Antibody Fv design against Rv0324

The target is the HTH arsR-type domain of the transcriptional regulator Rv0324 from Mycobacterium tuberculosis.

Target sequence: RKAALLDQVARVGKALANGRRLQILDLLAQGERAVEAIATATGMNLTTASANLQALKSGGLVEARREGTRQYYRIAGEDVARLFALVQVVADEHL

Starting Fv, numbered sequentially along each chain: VH: QITLKESGPTLVKPTQTLTLTCTFSGFSLDPSLDAFSWIRQPPGKALEWLALIGLGNKKTNNPSLKSRLTVTKDTSKNQVVLTMTNMDPVDTATYYCARRFPNGSFDYWGQGTLVTVSS VL: DIQMTQSPSSLSTSVGDRVTITCRASQGISIFLAWYQQKPGKAPKLLIYEADSLKSGVASRFSGSGSGTDFTFTISSLQPEDVATYFCQQTLSLPPTFGQGTKLEIK

This is the structural model for those sequences.
């Protein structure tokens, strides 16, 4: 109930607690991208980009879809995009 | 099926602020998840990207124009608005709004609006 | 910023001819390049994305190839309706940047 919800909230927070994953979210706020585009734009190798995307997906922050041979990722919803934007405001104003 | 249309003044004087509105319509699953850009084309010249507004109202401006640009998105009105301050004759161009396609190209463009900046 | 250099700047050829236009990026962009057609007084039209993927509804005579820094756009058999300016865009990073264009005319 409340304790189980707070465990899920913590899982969301854990997914956000990584600079590389935040880099990916910042890129995806511009719109959907294929894994290779994410890797190239962030300077990660494909394996590292894929691992971080899976961590974000497990935290409910991104969704995947397949089109042909390419795997695309997007921010999971407007609420996630607003959360990420607000986290940045907090960091900018308080740190 | 998605349509975009730019509207606003076609003639402004130097130093004035330009405000352009892009109205979008058609079937879009969730326009709050779409990203849009403003792109201009001076007569006879290459396209120049101005700004993007993305998910969560993430804004990115062309660094060469940085503080002159403000972009907002209001999905309840199906609008994206560009404000550009301190207009100069060199800013004379056709102004387009465009929807971002996956991986960063633009698949839907408005017809464009010519903005002339002259005294 | 990634600079896009396009050549030739203009091209005049005959109906039925093969047309080739090139675009070079100032640094590696993998396959993240698009090609557009723009007719006078009109907005650009996306033809090809991700270097070689044809946009839905675009005629099959249009094609693209390349990766890294060097890209090619081809019209296999020029048609009268293909008179336009063609340009590339790198789609990898902001600011997205565009080639200066190639004006295509028929003799």
């Amino acid at each position: 109930r409340k304790a189980a919800l707070l465990d899920q909230v913590a899982r969301v927070g854990k997914a956000l607690a990584n600079g590389r994953r935040l880099q990916i979210l910042d890129l995806l706020a511009q719109g959907e991208r294929a894994v290779e585009a994410i890797a190239t734009a962030t300077g990660m190798n494909l394996t590292t980009a894929s691992a971080n995307l899976q961590a974000l997906k497990s935290g409910g922050l991104v969704e995947a879809r397949r089109e042909g041979t390419r795997q695309y990722y997007r921010i999971a919803g407007e609420d996630v995009a607003r959360l990420f934007a607000l986290v940045q405001v907090v960091a900018d104003e308080h740190l | 099926q998605i349509t975009l249309k730019e509207s606003g003044p076609t003639l402004v004087k130097p130093t004035q602020t330009l405000t352009l509105t892009c109205t979008f319509s058609g079937f879009s699953l969730d326009p709050s998840l779409d990203a849009f850009s403003w792109i201009r084309q001076p007569p006879g010249k290459a396209l120049e990207w101005l700004a993007l507004i993305g998910l969560g109202n993430k804004k990115t401006n062309n660094p060469s124009l940085k503080s002159r640009l403000t972009v907002t998105k209001d999905t309840s009105k199906n609008q994206v608005v560009l404000t550009m301050t301190n207009m100069d004759p060199v800013d004379t161009a056709t102004y387009y709004c465009a929807r971002r396609f996956p991986n960063g190209s633009f698949d839907y463009w408005g017809q464009g609006t010519l903005v002339t900046v002259s005294s | 910023d990634i600079q896009m250099t396009q050549s030739p700047s203009s091209l005049s050829t005959s109906v039925g001819d093969r047309v080739t236009i090139t675009c070079r990026a100032s640094q590696g962009i993998s396959i993240f390049l698009a090609w557009y057609q723009q007719k006078p007084g009109k907005a650009p039209k996306l033809l090809i994305y991700e270097a070689d993927s044809l946009k839905s509804g675009v005629a099959s005579r249009f094609s693209g190839s390349g990766s890294g820094t060097d890209f090619t756009f081809t019209i296999s058999s020029l048609q009268p309706e293909d008179v336009a300016t063609y340009f590339c865009q790198q789609t990898l990073s902001l600011p997205p940047t565009f080639g200066q264009g190639t004006k295509l005319e028929i003799k």

All structures and binding changes described here were predicted, not measured.

Trial 1 made the heavy-chain mutation R100E. Arg100 had hydrogen-bonded to the backbone of target Gln30 and Glu32, near the like-charged Arg33. The predicted outcome for binding was a decline. Glu100 formed a salt bridge with target Arg33, but this apparently did not repay the loss of those backbone bonds and of light-chain bonds to Arg33.

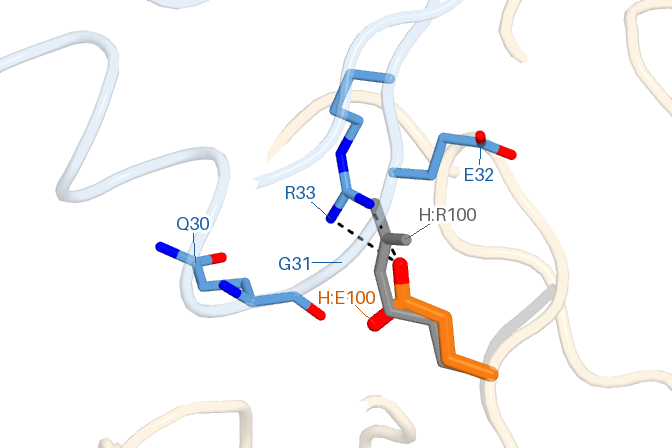
Heavy-chain R100E by target Gln30 to Arg33, with the old side chain gray, the new one orange and target residues blue. Here and below, any dashes link polar atoms that lie close in one sampled model; the text goes by what most predictions agree on, which may be fewer bonds.

Trial 2 combined heavy-chain T60I/N103D/S105T. Only Asn103 had made steady contact, bonding to the backbone of target Glu32 and Ala34. Compared with the parent sequence, predicted affinity was about the same. Ile60 rested against target Gln30 and Asp103 paired with Arg33, while Thr105 stayed free. Contacts lost at target Ile75 and Glu78 may have offset the gains.

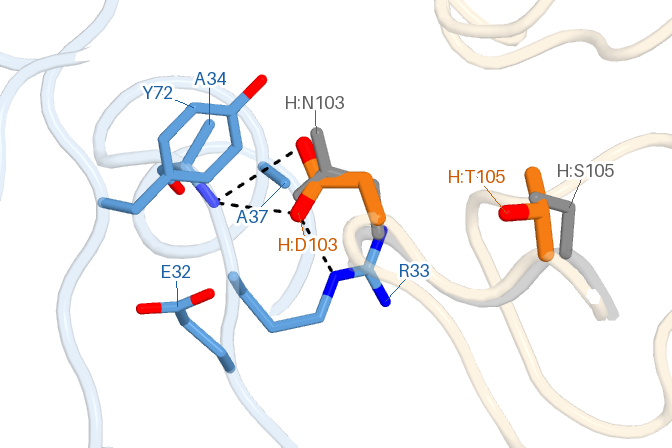
Heavy-chain N103D/S105T by target Glu32, Arg33 and Ala34.

Trial 3 introduced light-chain S53Q/L92D. Ser53 had no steady partner, whereas Leu92 had touched target Thr40 and Ala41 and bonded through its backbone to Arg33. The modelled hold on the target loosened sharply. The Fv could not be placed reliably, so contacts offered no explanation.

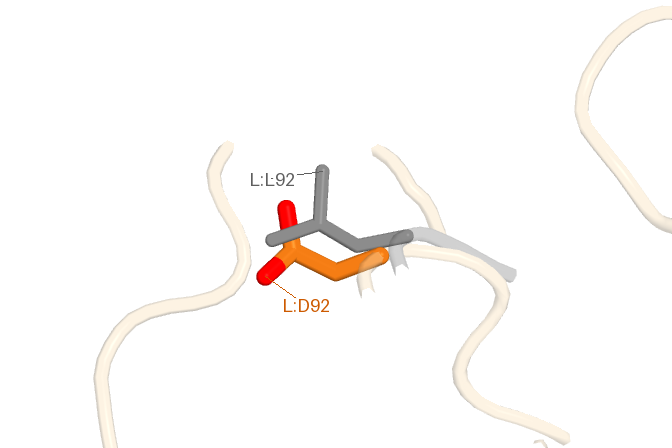
Light-chain L92D, with the parent overlaid on the variant's pose.

Trial 4 tested heavy-chain N103D alone, replacing the asparagine bonded to target Glu32 and Ala34. Computed affinity turned out lower. Both bonds gave way to a backbone hydrogen bond to target Arg33, with no salt bridge, probably leaving the new charge poorly compensated.

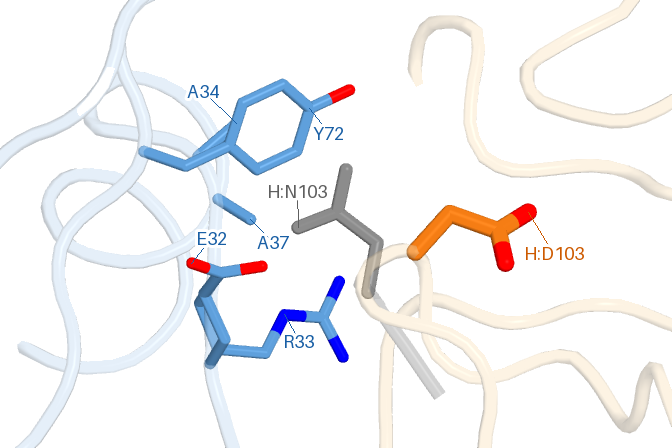
Heavy-chain N103D by target Glu32, Arg33 and Ala34.

Trial 5 paired heavy-chain L33M/G104Y. Leu33 had touched target Gly77, and Gly104 had no steady contact. This variant was predicted to outperform the parent sequence and became the first to replace it. Met33 also reached target Glu78, while Tyr104 packed against and hydrogen-bonded to target Gln30 and Arg33. A ring with a hydroxyl plausibly suits those long polar side chains, though neither mutation was tested alone.

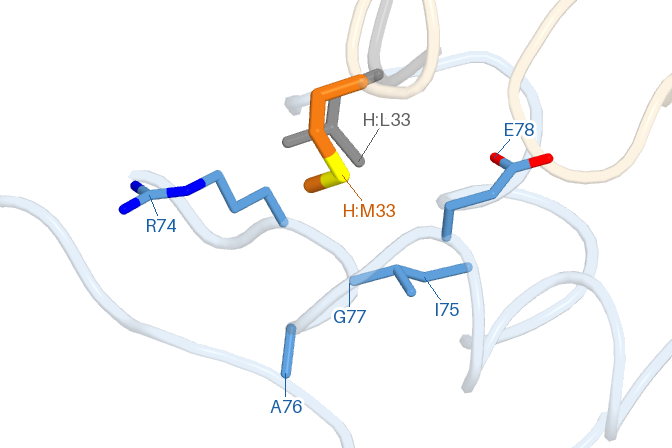
Heavy-chain L33M by target Arg74 to Glu78.

Trial 6 made heavy-chain S32Y/A35H/P102H. On the target, Ser32 had touched Glu78, Ala35 had grazed Gln30, and Pro102 had lain against Glu32 and Tyr72. Bearing these mutations, the Fv was expected to bind far less strongly. No dependable complex emerged. Three larger side chains may have crowded the interface.

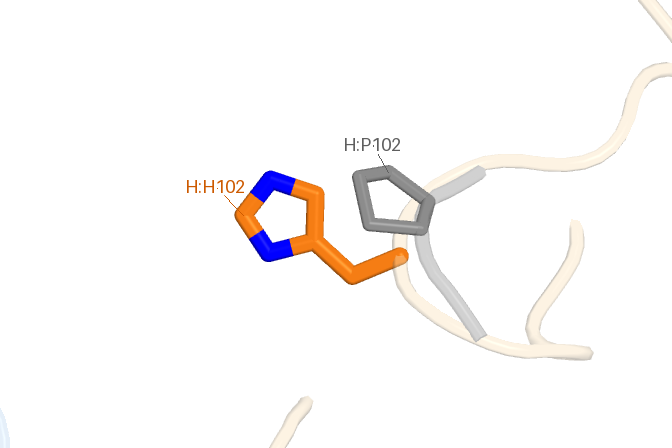
Heavy-chain P102H, with the parent overlaid on the variant's pose.

Trial 7 repeated heavy-chain N103D, now beside Tyr104, with Asn103 still bonded to target Glu32 and Ala34. The predicted outcome was a slight improvement, and the mutation was kept. Asp103 retained the Ala34 bond and formed the salt bridge to target Arg33 that was missing in trial 4. The neighboring tyrosine may have helped position that arginine.

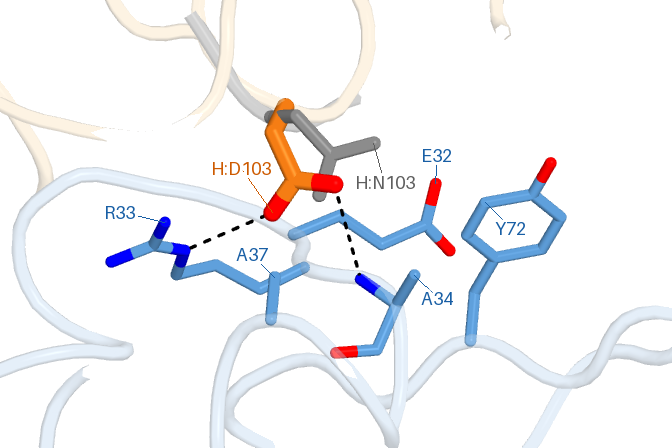
Heavy-chain N103D by target Glu32, Arg33 and Ala34.

Trial 8 introduced heavy-chain P102R, where proline had rested on target Glu32 and Tyr72. Relative to the parent sequence, the variant showed a large loss of predicted affinity. Arg102 formed salt bridges with target Glu32 and Glu67 but approached Arg65, and heavy-chain Met33 lost its contacts. With heavy-chain Arg100 still present, the loop may have carried too much positive charge.

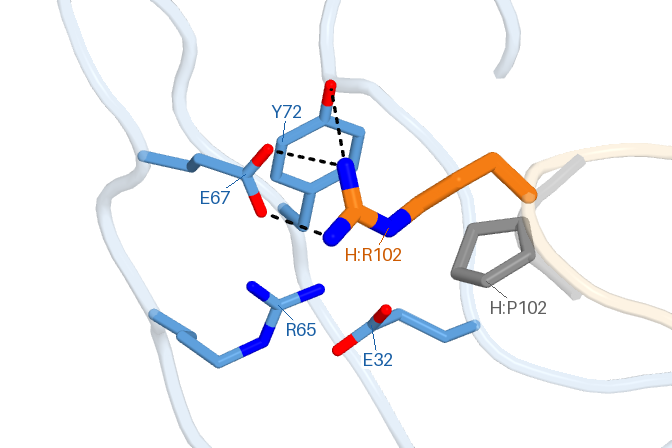
Heavy-chain P102R by target Glu32, Arg65, Glu67 and Tyr72.

Trial 9 made heavy-chain D103G, removing the aspartate that engaged target Arg33 and Ala34. The computed hold loosened greatly, and the binding geometry was uncertain. This version of the loop may have depended on that side chain as an anchor.

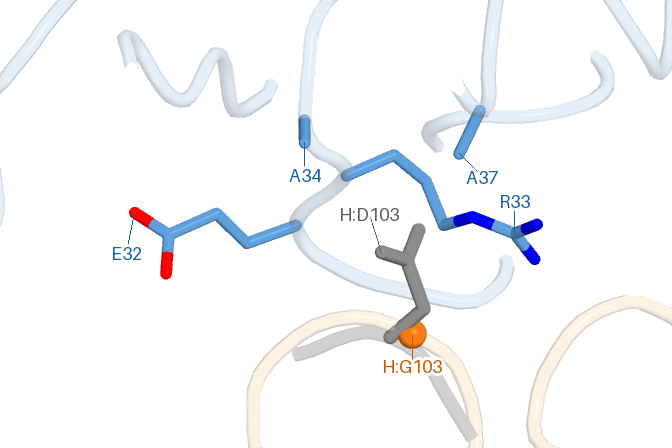
Heavy-chain D103G by target Glu32, Arg33 and Ala34.

Trial 10 joined heavy-chain Y104N with light-chain L92E. Tyr104 had engaged target Gln30 and Arg33, and Leu92 had contacted target Arg33, Ala37 and Thr40. Predicted affinity turned out much lower. Asn104 only brushed Arg33, and Glu92 no longer reached Ala37. Lost packing was a likely cause, but either mutation could have been responsible.

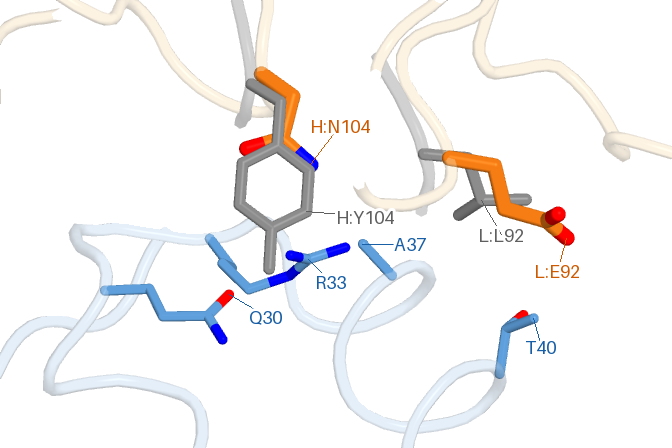
Heavy-chain Y104N and light-chain L92E by target Gln30, Arg33, Ala37 and Thr40.

Trial 11 combined heavy-chain T60V/R100L/P102R. On the target, Thr60 had skimmed Gln30, Arg100 had bonded to the backbone from Gln30 to Glu32, and Pro102 had touched Glu32 and Tyr72. The variant slightly outperformed the parent sequence in predicted binding and was carried forward. Val60 packed against target Gln30, Leu100 made little contact, and Arg102 bridged target Glu32 and Glu67. Heavy-chain Asp103 exchanged its salt bridge for a backbone bond to Glu32. The contrast with trial 8 suggested that removing Arg100 made Arg102 acceptable, although Val60 may also have contributed.

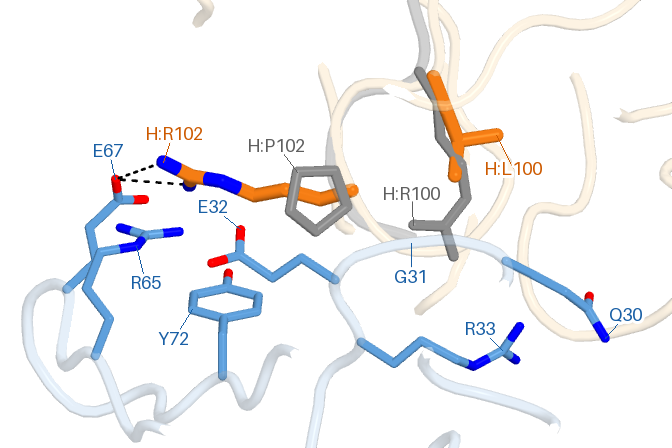
Heavy-chain R100L/P102R by target Gln30, Glu32, Arg33 and Glu67.

Trial 12 made the heavy-chain reversions M33L/L100R/R102P. On the target, Met33 had touched Gly77 and Glu78, Leu100 had grazed Gln30 and Gly31, and Arg102 had paired with Glu32 and Glu67. The Fv was predicted to bind with similar strength, and the parent sequence stayed. Arg100 recovered its backbone bonds and heavy-chain Asp103 its salt bridge, apparently balancing what was given up.

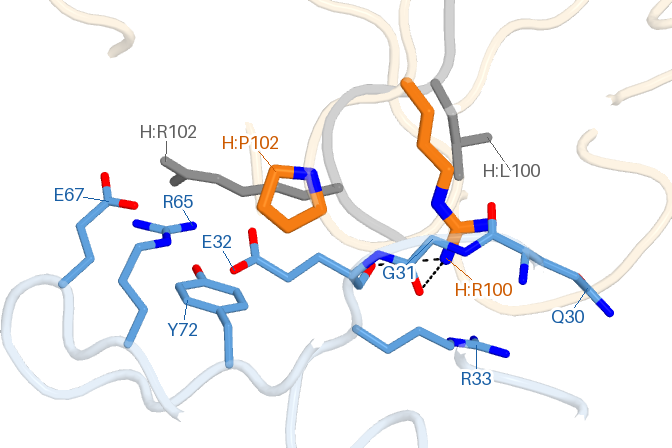
Heavy-chain L100R/R102P by target Gln30, Glu32, Arg33 and Glu67.

Trial 13 retested heavy-chain D103G in the loop containing Leu100 and Arg102. Asp103 had bonded to the backbone of target Glu32 and Ala34. The computed outcome was an improvement, giving a new parent sequence. Gly103 kept the Glu32 bond, which needs no side chain. Unlike in trial 9, the aspartate had no salt bridge to lose, so shedding an unpaired charge may have helped.

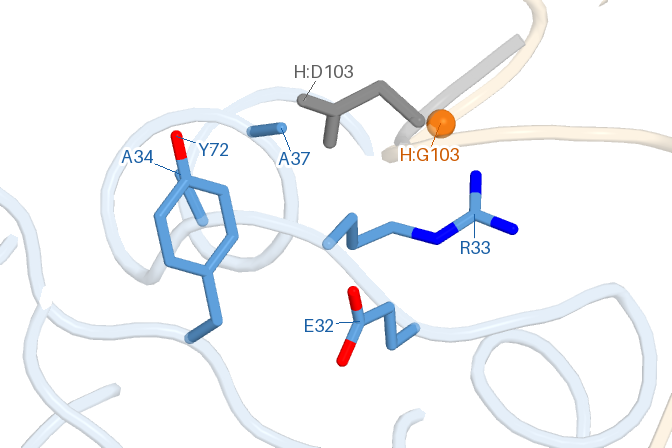
Heavy-chain D103G by target Glu32, Arg33 and Ala34.

Trial 14 introduced heavy-chain K58H. Lys58 had formed a salt bridge with target Asp26 and lain against Ala29 and Gln30. Predicted affinity showed little change from the parent sequence. His58 kept the packing and hydrogen-bonded to Gln30, perhaps making up for the missing bridge.

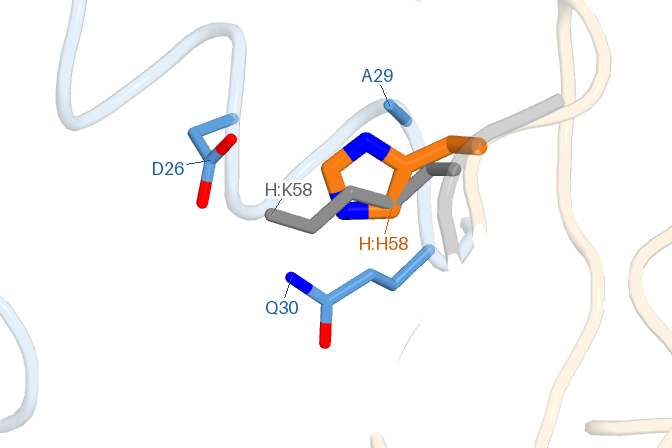
Heavy-chain K58H by target Asp26, Ala29 and Gln30.

Trial 15 made heavy-chain R102V, replacing the arginine paired with target Glu32 and Glu67. The modelled hold was essentially unchanged. Val102 sat against target Glu32 and Tyr72. The salt bridges may have offered little net benefit, given the like charge of target Arg65 nearby.

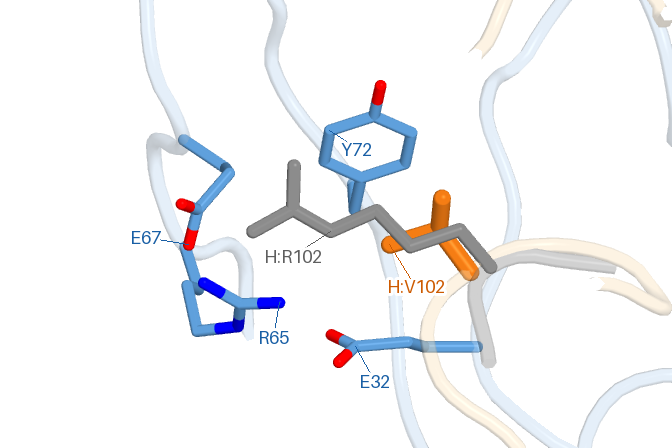
Heavy-chain R102V by target Glu32, Arg65, Glu67 and Tyr72.

Trial 16 changed the same salt-bridging arginine with heavy-chain R102F. Predicted affinity came out lower. Phe102 contacted target Glu32, Arg65, Glu67 and Tyr72. Its large nonpolar ring probably covered charged groups without pairing with them, a cost the smaller valine could largely avoid.

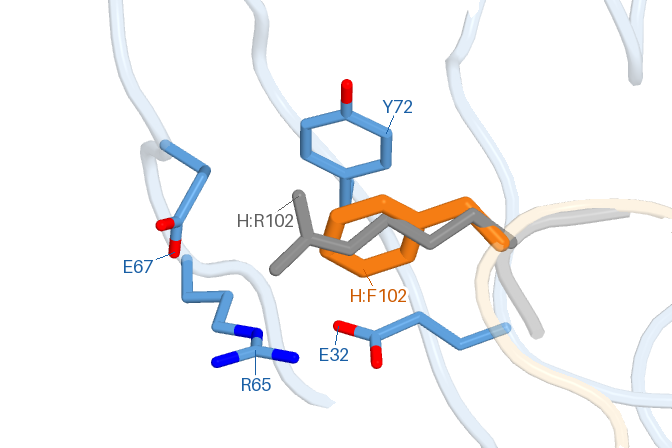
Heavy-chain R102F by target Glu32, Arg65, Glu67 and Tyr72.

Trial 17 tested heavy-chain K58N, again replacing the lysine paired with target Asp26. The variant roughly matched the parent sequence in computed binding. Asn58 hydrogen-bonded to target Asp26 and Gln30, suggesting that a neutral polar group was enough here.

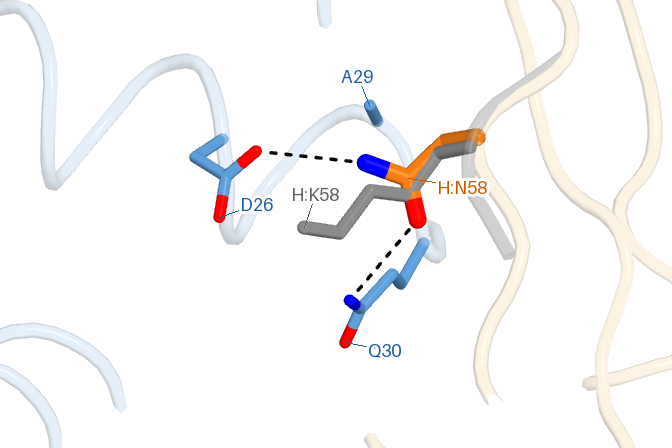
Heavy-chain K58N by target Asp26, Ala29 and Gln30.

Trial 18 made light-chain Y49N, at a framework tyrosine hydrogen-bonded to target Glu67. With this mutation, the Fv was expected to bind about as strongly. Asn49 made no lasting contact, so the bond seemed dispensable.

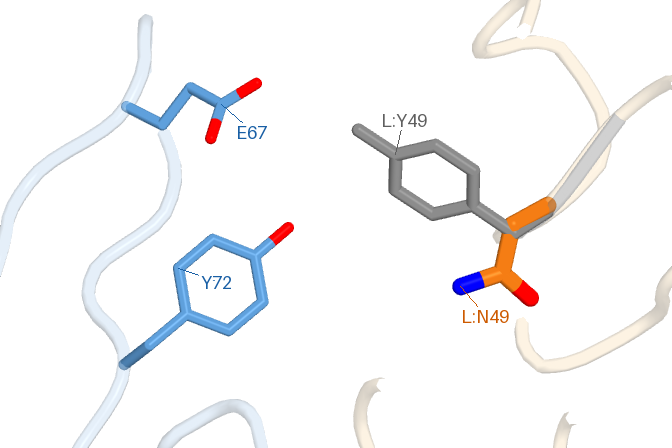
Light-chain Y49N by target Glu67 and Tyr72.

Trial 19 introduced heavy-chain L55Y. Leu55 had touched target Ala29 and shared a backbone hydrogen bond with it. The predicted hold loosened. Tyr55 kept both interactions and also reached target Gly31 and Ile75, while heavy-chain Ser32 lost its bond to target Glu78 and heavy-chain Tyr104 its packing against target Gln30. The larger ring may have shifted the surrounding interface.

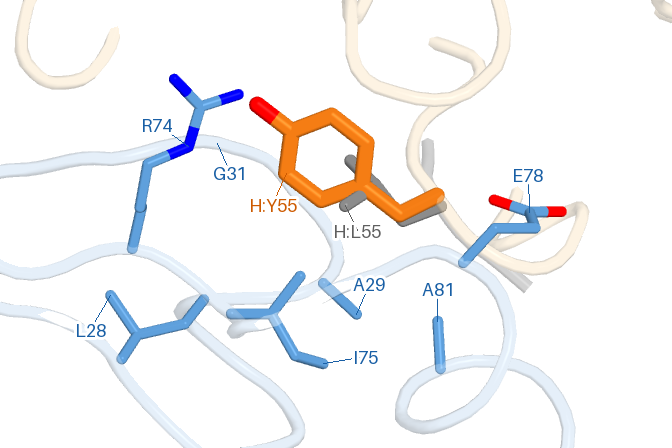
Heavy-chain L55Y by target Ala29, Gly31 and Ile75.

The best design came from trial 13. It carried heavy-chain L33M/T60V/R100L/P102R/N103G/G104Y with an unchanged light chain, and was predicted to bind far better than the starting Fv.

Final sequence: VH: QITLKESGPTLVKPTQTLTLTCTFSGFSLDPSMDAFSWIRQPPGKALEWLALIGLGNKKVNNPSLKSRLTVTKDTSKNQVVLTMTNMDPVDTATYYCARLFRGYSFDYWGQGTLVTVSS VL: DIQMTQSPSSLSTSVGDRVTITCRASQGISIFLAWYQQKPGKAPKLLIYEADSLKSGVASRFSGSGSGTDFTFTISSLQPEDVATYFCQQTLSLPPTFGQGTKLEIK

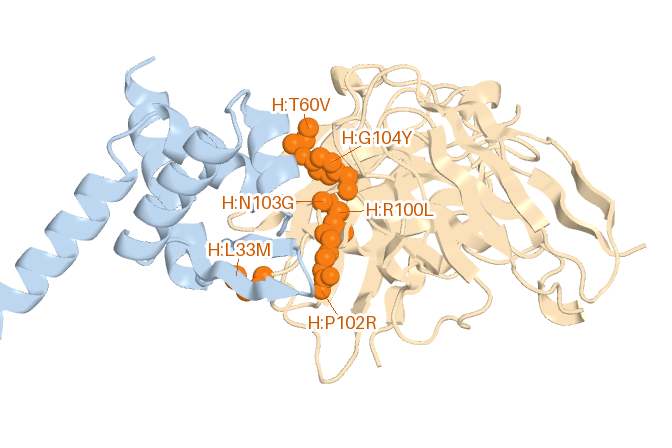
The final complex, with the target pale blue, the Fv pale orange and side chains that differ from the start as orange spheres.

Overall, the predictions favored a heavy-chain CDR3 fitted against the target stretch from Gln30 to Arg33. In the best version of this loop, Tyr104 supplied packing and hydrogen bonds, although it arrived with Met33 and its share was never isolated. Gly103 supplied a backbone bond, and position 102 accepted arginine or valine. These choices depended on one another: glycine at 103 was favored alongside Leu100 and Arg102, whereas aspartate was preferred alongside Arg100, Pro102 and Tyr104.

Around that loop, the favored design placed heavy-chain Met33 at target Gly77 and Glu78, and heavy-chain Leu55 at target Ala29. Lysine, histidine and asparagine served similarly at heavy-chain position 58. Light-chain Phe32 and Leu92 gave nonpolar packing around target Ala37, and light-chain Glu50 and Asp52, never varied, paired with target Arg70. The predictions disfavored glutamate at heavy-chain 100, arginines at both 100 and 102, phenylalanine at 102 and tyrosine at 55, as well as both combinations that put an acidic residue at light-chain 92.